Editing a nanobody against a Xanthomonas transcriptional regulator

The target is a helix-turn-helix transcriptional regulator from Xanthomonas.

Target sequence, possibly one domain of the protein: MDIGVRLMQARRNAGFTLRELAALLGVAHSTLGHWENNRSVPNARHLLKIAELTGVDAYVLLTGKPSKLNQTDSDSLPLPVGKRMA

Starting nanobody, numbered sequentially along the chain: EVQLVESGGGLVQPGGSLTLSCAASGSISSLNVVAWYRQAPGKKRELVAGIMKSGSTKYMDSVKGRFTISRDNAKNSVYLQMNSLRAEDTAVYYCAAVLRRGSYGLRYWGQGTLVTVSS

In silico complex, binder last:
Amino acid sequence: MDIGVRLMQARRNAGFTLRELAALLGVAHSTLGHWENNRSVPNARHLLKIAELTGVDAYVLLTGKPSKLNQTDSDSLPLPVGKRMA
Amino acid sequence: EVQLVESGGGLVQPGGSLTLSCAASGSISSLNVVAWYRQAPGKKRELVAGIMKSGSTKYMDSVKGRFTISRDNAKNSVYLQMNSLRAEDTAVYYCAAVLRRGSYGLRYWGQGTLVTVSS
């Protein structure tokens, strides 16, 4: 839900100031600040760059859910009871 | 653990050139993003240039056109070619890399290599 907090945490964990990460992304630092404060959302291209720069999976940034090997068909929902994926 | 080792620093005359190297060791065979920083005496450490795993590069305005960052993924190494060096480029140069650790990334730092630009 609150992608801006996850973006900020990813940046801080990777040790970047706002200005450093914005410079590496090629955006104004105010633009990144607006994303972190949930005033706007990054497009998919910028989200992928943030994921690469911070080392956090883009799926985790977008959804807040844990990543499992590129989020295949079983990673977001539990399997139904009585069906076992071998 | 991942270790970053810078090399290539030294004394050079104004207008000269140096190539810095940053080699990664340990169990991680590739670097997600590598950036060069520098810290001059009495000043804060500042970003100089960065290179992503994709090969995309970014440079601070103070070095654009004079410095070139490059990456050799087979050697887990990143290079900073520094041309047209000036006295204000004198600093300890550090490489830093972000590597994935589980669901988040951590930044690792080298110990630095000294570049002195002086006649």
């Amino acid at each position: 839900m609150d992608i801006g907090v996850r973006l900020m945490q990813a940046r801080r964990n990777a040790g970047f100031t706002l200005r450093e990460l914005a410079a590496l992304l090629g955006v104004a630092h105010s633009t990144l600040g607006h994303w972190e404060n949930n005033r706007s959302v990054p497009n998919a291209r910028h989200l992928l760059k943030i994921a690469e720069l911070t080392g956090v999976d883009a799926y985790v940034l977008l959804t807040g859910k844990p990543s499992k090997l590129n989020q295949t068909d079983s990673d977001s929902l539990p399997l139904p009871v009585g069906k076992r994926m071998a | 653990e991942v270790q970053l080792v810078e090399s290539g620093g030294g004394l050079v005359q104004p207008g000269g050139s140096l190539t810095l190297s940053c080699a990664a060791s340990g169990s991680i065979s590739s670097l997600n993003v590598v950036a060069w920083y520098r810290q001059a005496p009495g000043k804060k450490r500042e970003l100089v240039a960065g290179i992503m795993k994709s090969g995309s590069t970014k440079y601070m305005d103070s070095v654009k056109g004079r410095f070139t960052i490059s990456r050799d993924n087979a050697k887990n190494s990143v290079y900073l070619q520094m041309n047209s060096l000036r006295a204000e480029d004198t600093a300890v140069y550090y490489c830093a890399a972000v590597l994935r650790r589980g669901s988040y990334g951590l930044r690792y730092w080298g110990q630095g290599t000294l570049v002195t630009v002086s006649s």

All structures and binding outcomes here are predicted by computation, not measured in a laboratory.

1. What does K53R/L106V do to the starting nanobody? In its CDR2, Lys53 hydrogen-bonds through its backbone to target Glu52, while in CDR3, Leu106 grazes target Asn13. The variant is a better predicted binder and becomes the incumbent, the design on which further edits are made. Arg53 keeps the backbone bond and Val106 the faint touch, so the contacts do not explain the gain, and neither edit can be credited alone.

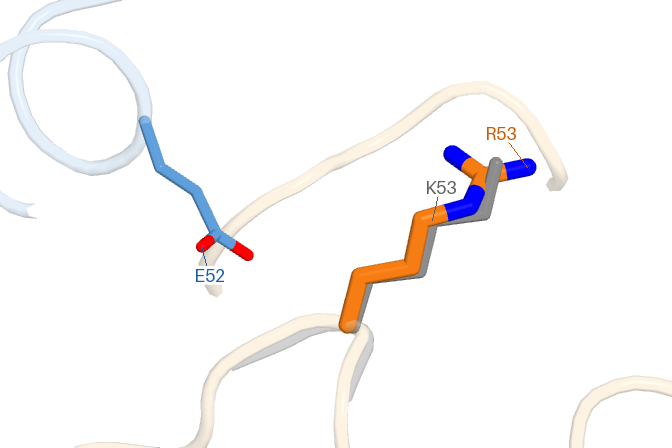
K53R beside target Glu52, with the old side chain in gray, the new one in orange and the target in blue. Throughout, dashed lines are the polar contacts of just the one model drawn; the text follows the consensus of the predictions, so the two can differ.

2. How does Y104H/G105L fare in CDR3? Binder Tyr104 rests against target Asn13, and binder Gly105 forms a backbone-to-backbone hydrogen bond with target Thr54. The pair is predicted to bind far worse, and the incumbent stays. The variant cannot be placed reliably on the target. A leucine side chain may obstruct the close approach of the two backbones, though this trial cannot separate that from the loss of the tyrosine.

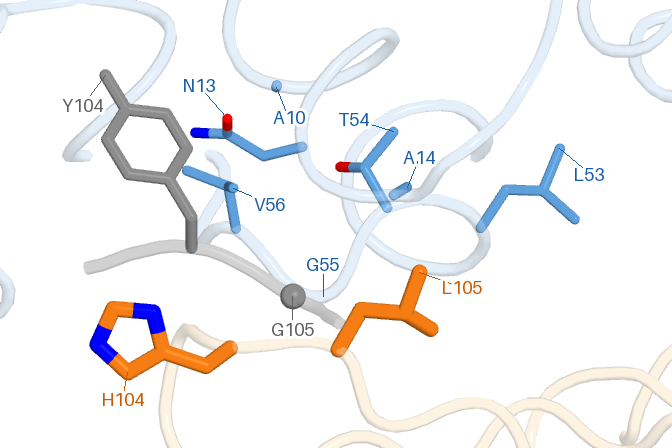
Y104H/G105L near target Asn13, Ala14, Thr54 and Gly55.

3. What happens with G105E alone? The edit puts a charged side chain on the binder glycine that pairs with the backbone of target Thr54. The modelled interface deteriorates sharply, and the edit is dropped. No dependable binding arrangement emerges. Glycine has no side chain and can adopt backbone angles that other residues resist, and either property may be needed here.

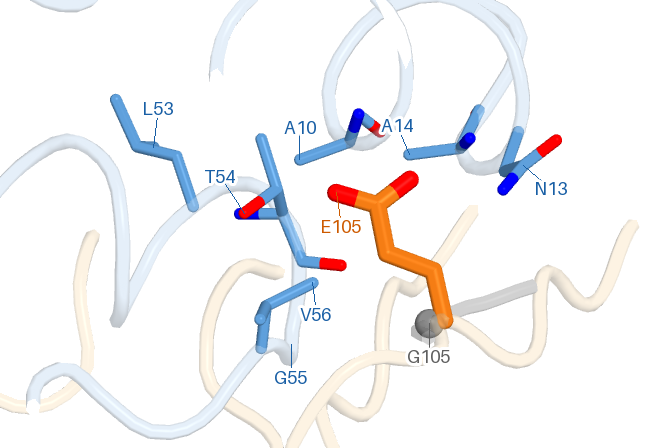
G105E overlaid on the incumbent's pose, near target Asn13, Thr54 and Gly55.

4. What comes of reversing a CDR3 charge with R100E? Binder Arg100 hydrogen-bonds to the backbone of target Gly55. This variant is far inferior by the score and is set aside. Its position on the target is uncertain. Glutamate cannot donate a hydrogen bond as arginine does, and it may also be repelled by nearby target Asp57.

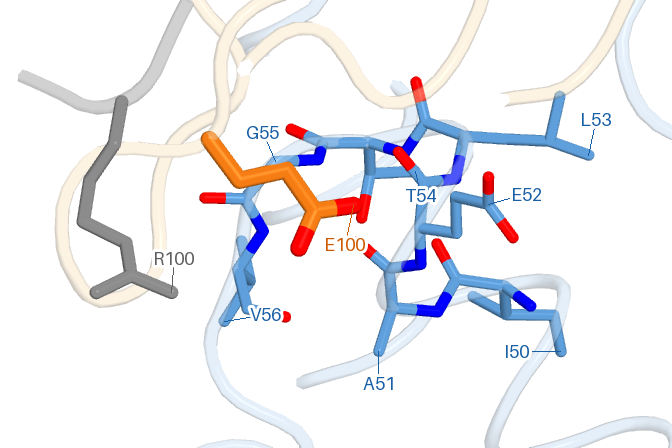
R100E overlaid on the incumbent's pose, near target Thr54, Gly55 and Val56.

5. How does V98Y/Y108F compare with the incumbent? Binder Val98 nestles against target Ala14, Phe16 and Thr54, whereas binder Tyr108 has no lasting contact. The result is a much poorer predicted binder, and neither edit is kept. There is no trustworthy pose to inspect. A tyrosine ring is plausibly too large for the valine's space, although a cost from Y108F cannot be excluded.

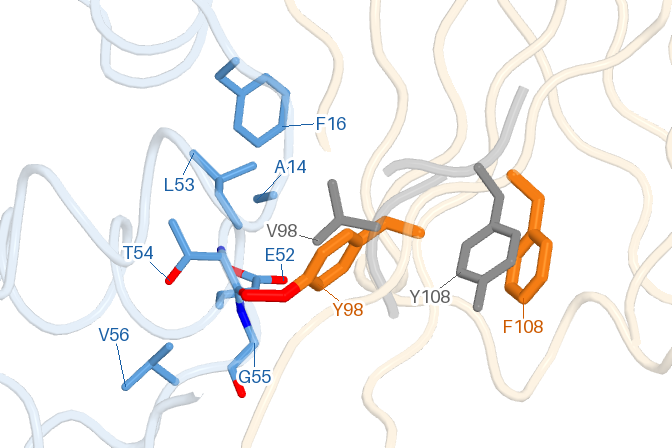
V98Y/Y108F with target Ala14, Phe16, Leu53 and Thr54.

6. What is the effect of Y104L, which trades a ring for a branched side chain? Binder Tyr104 lies against target Asn13. The edit is predicted to be harmless but brings no clear gain, so the incumbent keeps its tyrosine. The nanobody shifts, and its Leu104 only brushes target Asn13, Gly55 and Val56. The aromatic ring therefore seems dispensable at this position.

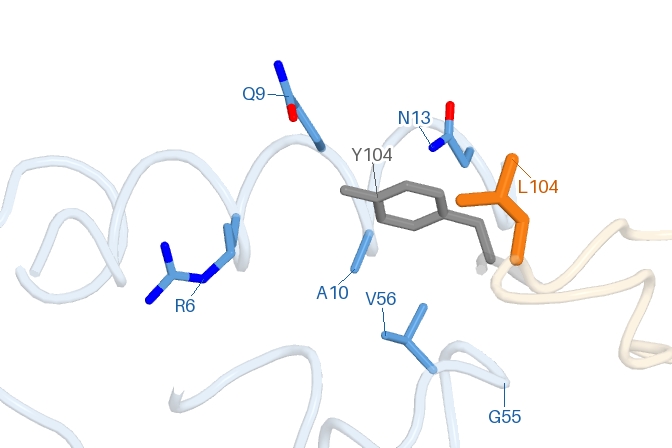
Y104L near target Asn13, Gly55 and Val56.

7. Where does V106L/R107M lead? Binder Val106 skims target Asn13. Binder Arg107 hydrogen-bonds to the backbone of target Ala14 and Gly15, lies along Gly15 and Phe16, and forms a salt bridge with Glu20. The variant is predicted to bind much worse and is discarded. It finds no convincing placement. Since Leu106 was present in the starting design, suspicion falls on the methionine, which offers length without arginine's charge or hydrogen-bond donors.

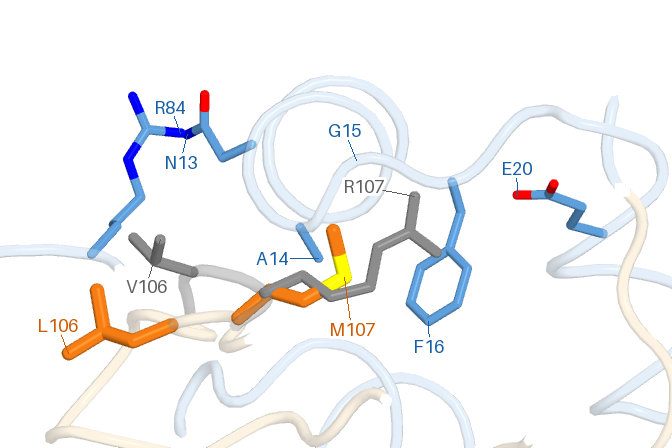
V106L/R107M overlaid on the incumbent's pose, near target Asn13, Gly15, Phe16 and Glu20.

8. What does K58F do in CDR2? Binder Lys58 leans on target Leu24. The variant is a poorer predicted binder, so lysine stays. Phe58 reaches both Leu24 and Leu53 of the target, and the pose shifts. New contacts link binder Asn32, Ser54 and Ser103 to target Gly55, Glu52 and Val60, respectively. However, binder Val98 leaves target Phe16, and binder Arg107 loses its salt bridge to target Glu20. Those losses may outweigh the extra hydrophobic packing.

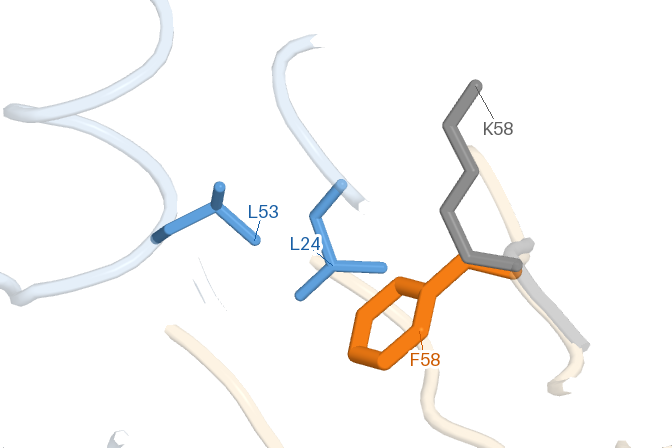
K58F with target Leu24 and Leu53, the old binder overlaid on the new pose.

9. How does the design respond to R100M/G102Y? Binder Arg100 bonds to the backbone of target Gly55, and binder Gly102 makes no consistent contact. Together the edits are predicted to be very harmful, and the incumbent stands. The complex is too uncertain for new contacts to be read. Methionine's side chain cannot donate the hydrogen bond, and tyrosine may restrict a loop that relies on glycine's flexibility. Either could be responsible.

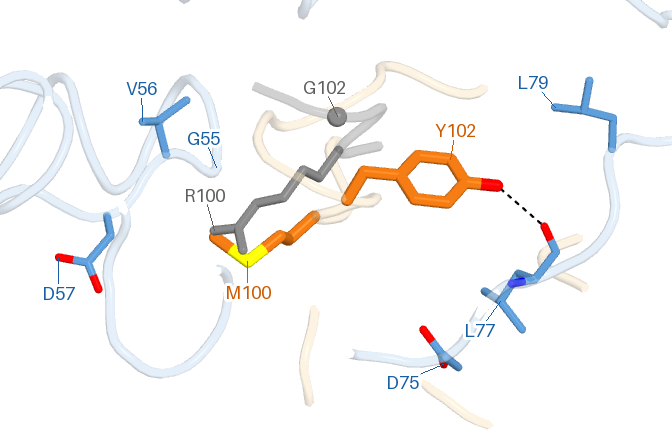
R100M/G102Y with target Gly55, Val56 and Asp57.

10. What follows from G105S/R107W? Binder Gly105 pairs with the backbone of target Thr54, while binder Arg107 engages target Ala14, Gly15, Phe16 and Glu20. The modelled interface deteriorates severely, and both edits are dropped. No reliable pose remains. Tryptophan puts a rigid, neutral ring where a flexible cation sat, and serine may crowd the backbone pairing, but this trial cannot apportion the damage.

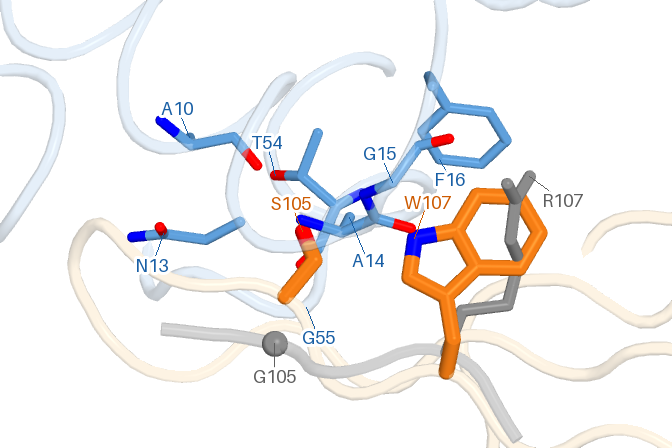
G105S/R107W overlaid on the incumbent's pose, near target Gly15, Phe16 and Thr54.

11. What if two binder valines become polar, as in V98S/V106H? Val98 sits against target Ala14, Phe16 and Thr54, and Val106 lightly touches target Asn13. By the score the variant is far inferior, and it is not carried forward. How it would dock is unclear. Serine probably gives up useful nonpolar packing, though the histidine may contribute to the loss as well.

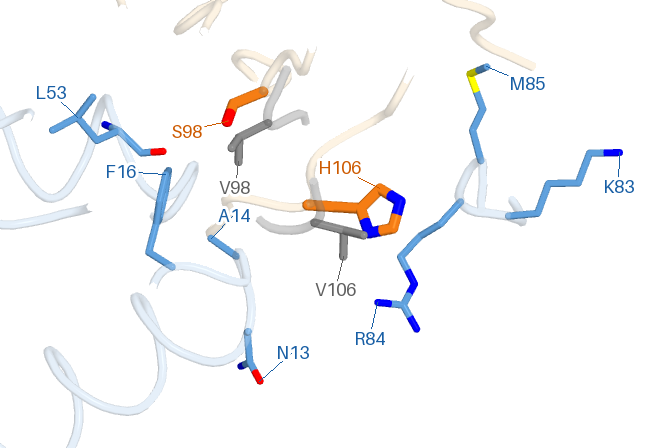
V98S/V106H overlaid on the incumbent's pose, near target Asn13, Ala14 and Phe16.

12. How does G105S behave by itself? It adds only a small side chain where the binder's backbone bonds to target Thr54. The variant is predicted to bind far worse, and glycine is retained. With no credible pose even for serine, this position appears to need glycine's small size or backbone freedom. G105S alone could also account for trial 10, leaving the effect of R107W unknown.

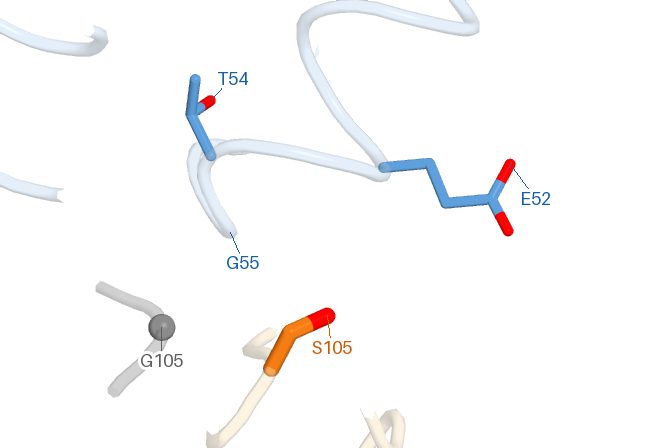
G105S with target Glu52, Thr54 and Gly55.

13. What does exchanging one positive side chain for another in R107K do? Binder Arg107 bonds to the backbone of target Ala14 and Gly15, covers Gly15 and Phe16, and pairs with Glu20. The modelled interface improves, and this variant becomes the incumbent. Lys107 lies across target Ala14, Gly15 and Phe16 and keeps the bond to Gly15. Its salt bridge is not seen in this model, but binder Tyr37, in the framework, gains a hydrogen bond to target Glu20. The slimmer lysine may fit more easily while leaving that carboxylate available to the tyrosine.

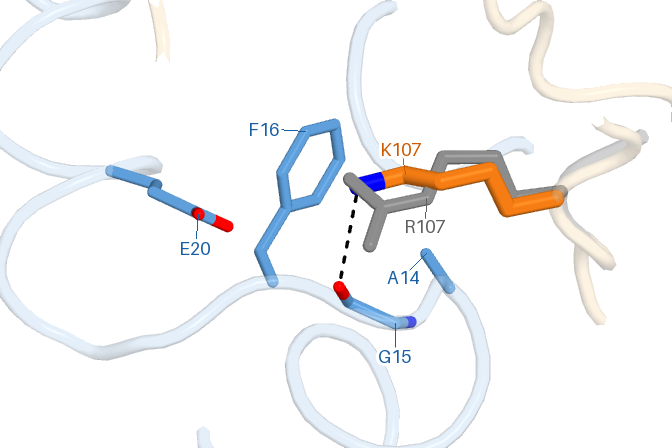
R107K with target Ala14, Gly15, Phe16 and Glu20.

14. What difference does S103N make? Binder Ser103 only just reaches target Val56. Predicted binding is essentially unchanged, and the incumbent keeps serine. Asn103 forms a hydrogen bond with target Ser67, while binder Arg100 loses one that it makes to target Asn70 in the incumbent. The gain and the loss plausibly cancel.

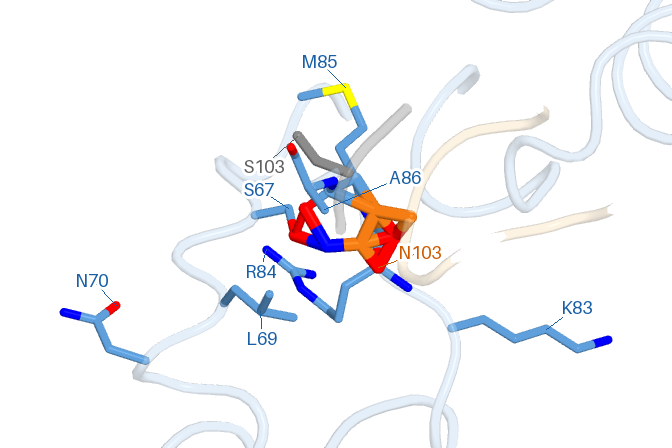
S103N near target Ser67, Leu69 and Asn70.

15. How does T57I in CDR2 turn out? Binder Thr57 has no persistent contact with the target. The edit is predicted to be helpful and joins the incumbent. Ile57 makes no steady contact either, so direct interactions do not explain the result. An effect on the shape of CDR2 is possible, but that is conjecture.

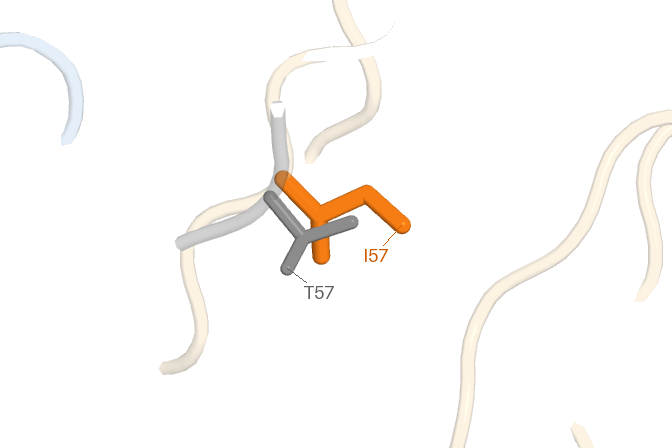
T57I on the binder, with no target residue close enough to be drawn.

16. What does R100P do to CDR3? In the incumbent, Arg100 rests on target Gly55, forms a salt bridge with target Asp57 and hydrogen-bonds to target Asn70. The variant is a far poorer predicted binder, so arginine stays. Pro100 merely grazes target Gly55, although binder Val98 gains packing against target Thr54. Losing both polar interactions is the likely cost, and proline may also constrain the loop.

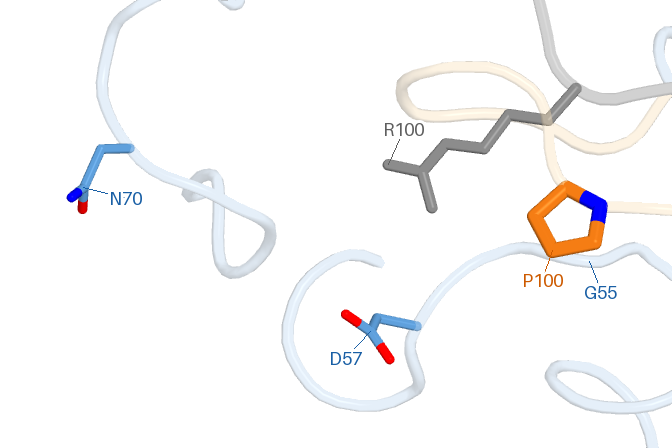
R100P with target Gly55, Asp57 and Asn70.

The best design overall carries K53R/T57I/L106V/R107K. It is predicted to bind far better than the starting nanobody, and its interface is modelled with confidence.

Final sequence: EVQLVESGGGLVQPGGSLTLSCAASGSISSLNVVAWYRQAPGKKRELVAGIMRSGSIKYMDSVKGRFTISRDNAKNSVYLQMNSLRAEDTAVYYCAAVLRRGSYGVKYWGQGTLVTVSS

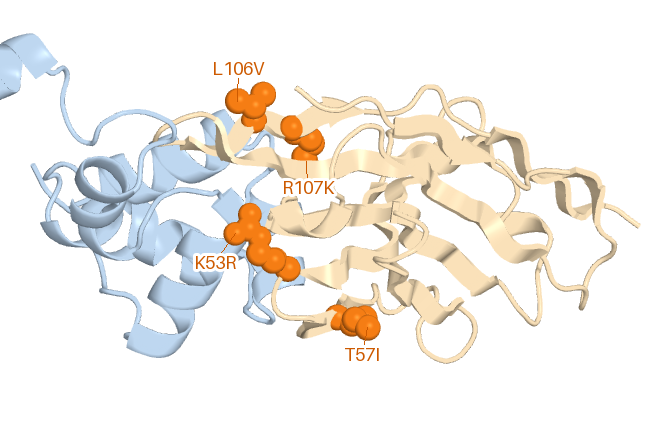
The final complex, with the target in pale blue, the binder in pale orange and the side chains changed by K53R/T57I/L106V/R107K as orange spheres.

Against this target, the predictions favor a binder anchored through CDR3. Binder position 105 is best left as glycine, pairing with the backbone of target Thr54. Position 100 favors arginine, which reaches target Gly55, Asp57 and Asn70. Position 107 favors a flexible positive side chain, lysine over arginine, and in the final model the lysine lies along target Ala14 to Phe16 and does form a salt bridge with Glu20. A compact nonpolar valine at binder position 98 appears to suit target Ala14 and Phe16, though its replacements came only in paired edits.

Around that core, binder Val33 and Met52 cover target Leu53, binder Leu47 and Lys58 meet target Leu24, and binder Tyr37 bonds to target Glu20. Binder Asn32, Arg53 and Ser54 hydrogen-bond to target Glu52. Binder positions 103 and 104 tolerate asparagine and leucine, respectively, and the predictions favor Ile57 and the Arg53 and Val106 pair for reasons the contacts do not reveal. They weigh against adding a side chain at binder position 105, removing the positive charge at 100 or probably 107, and placing phenylalanine at 58, where new contacts come at the expense of existing ones.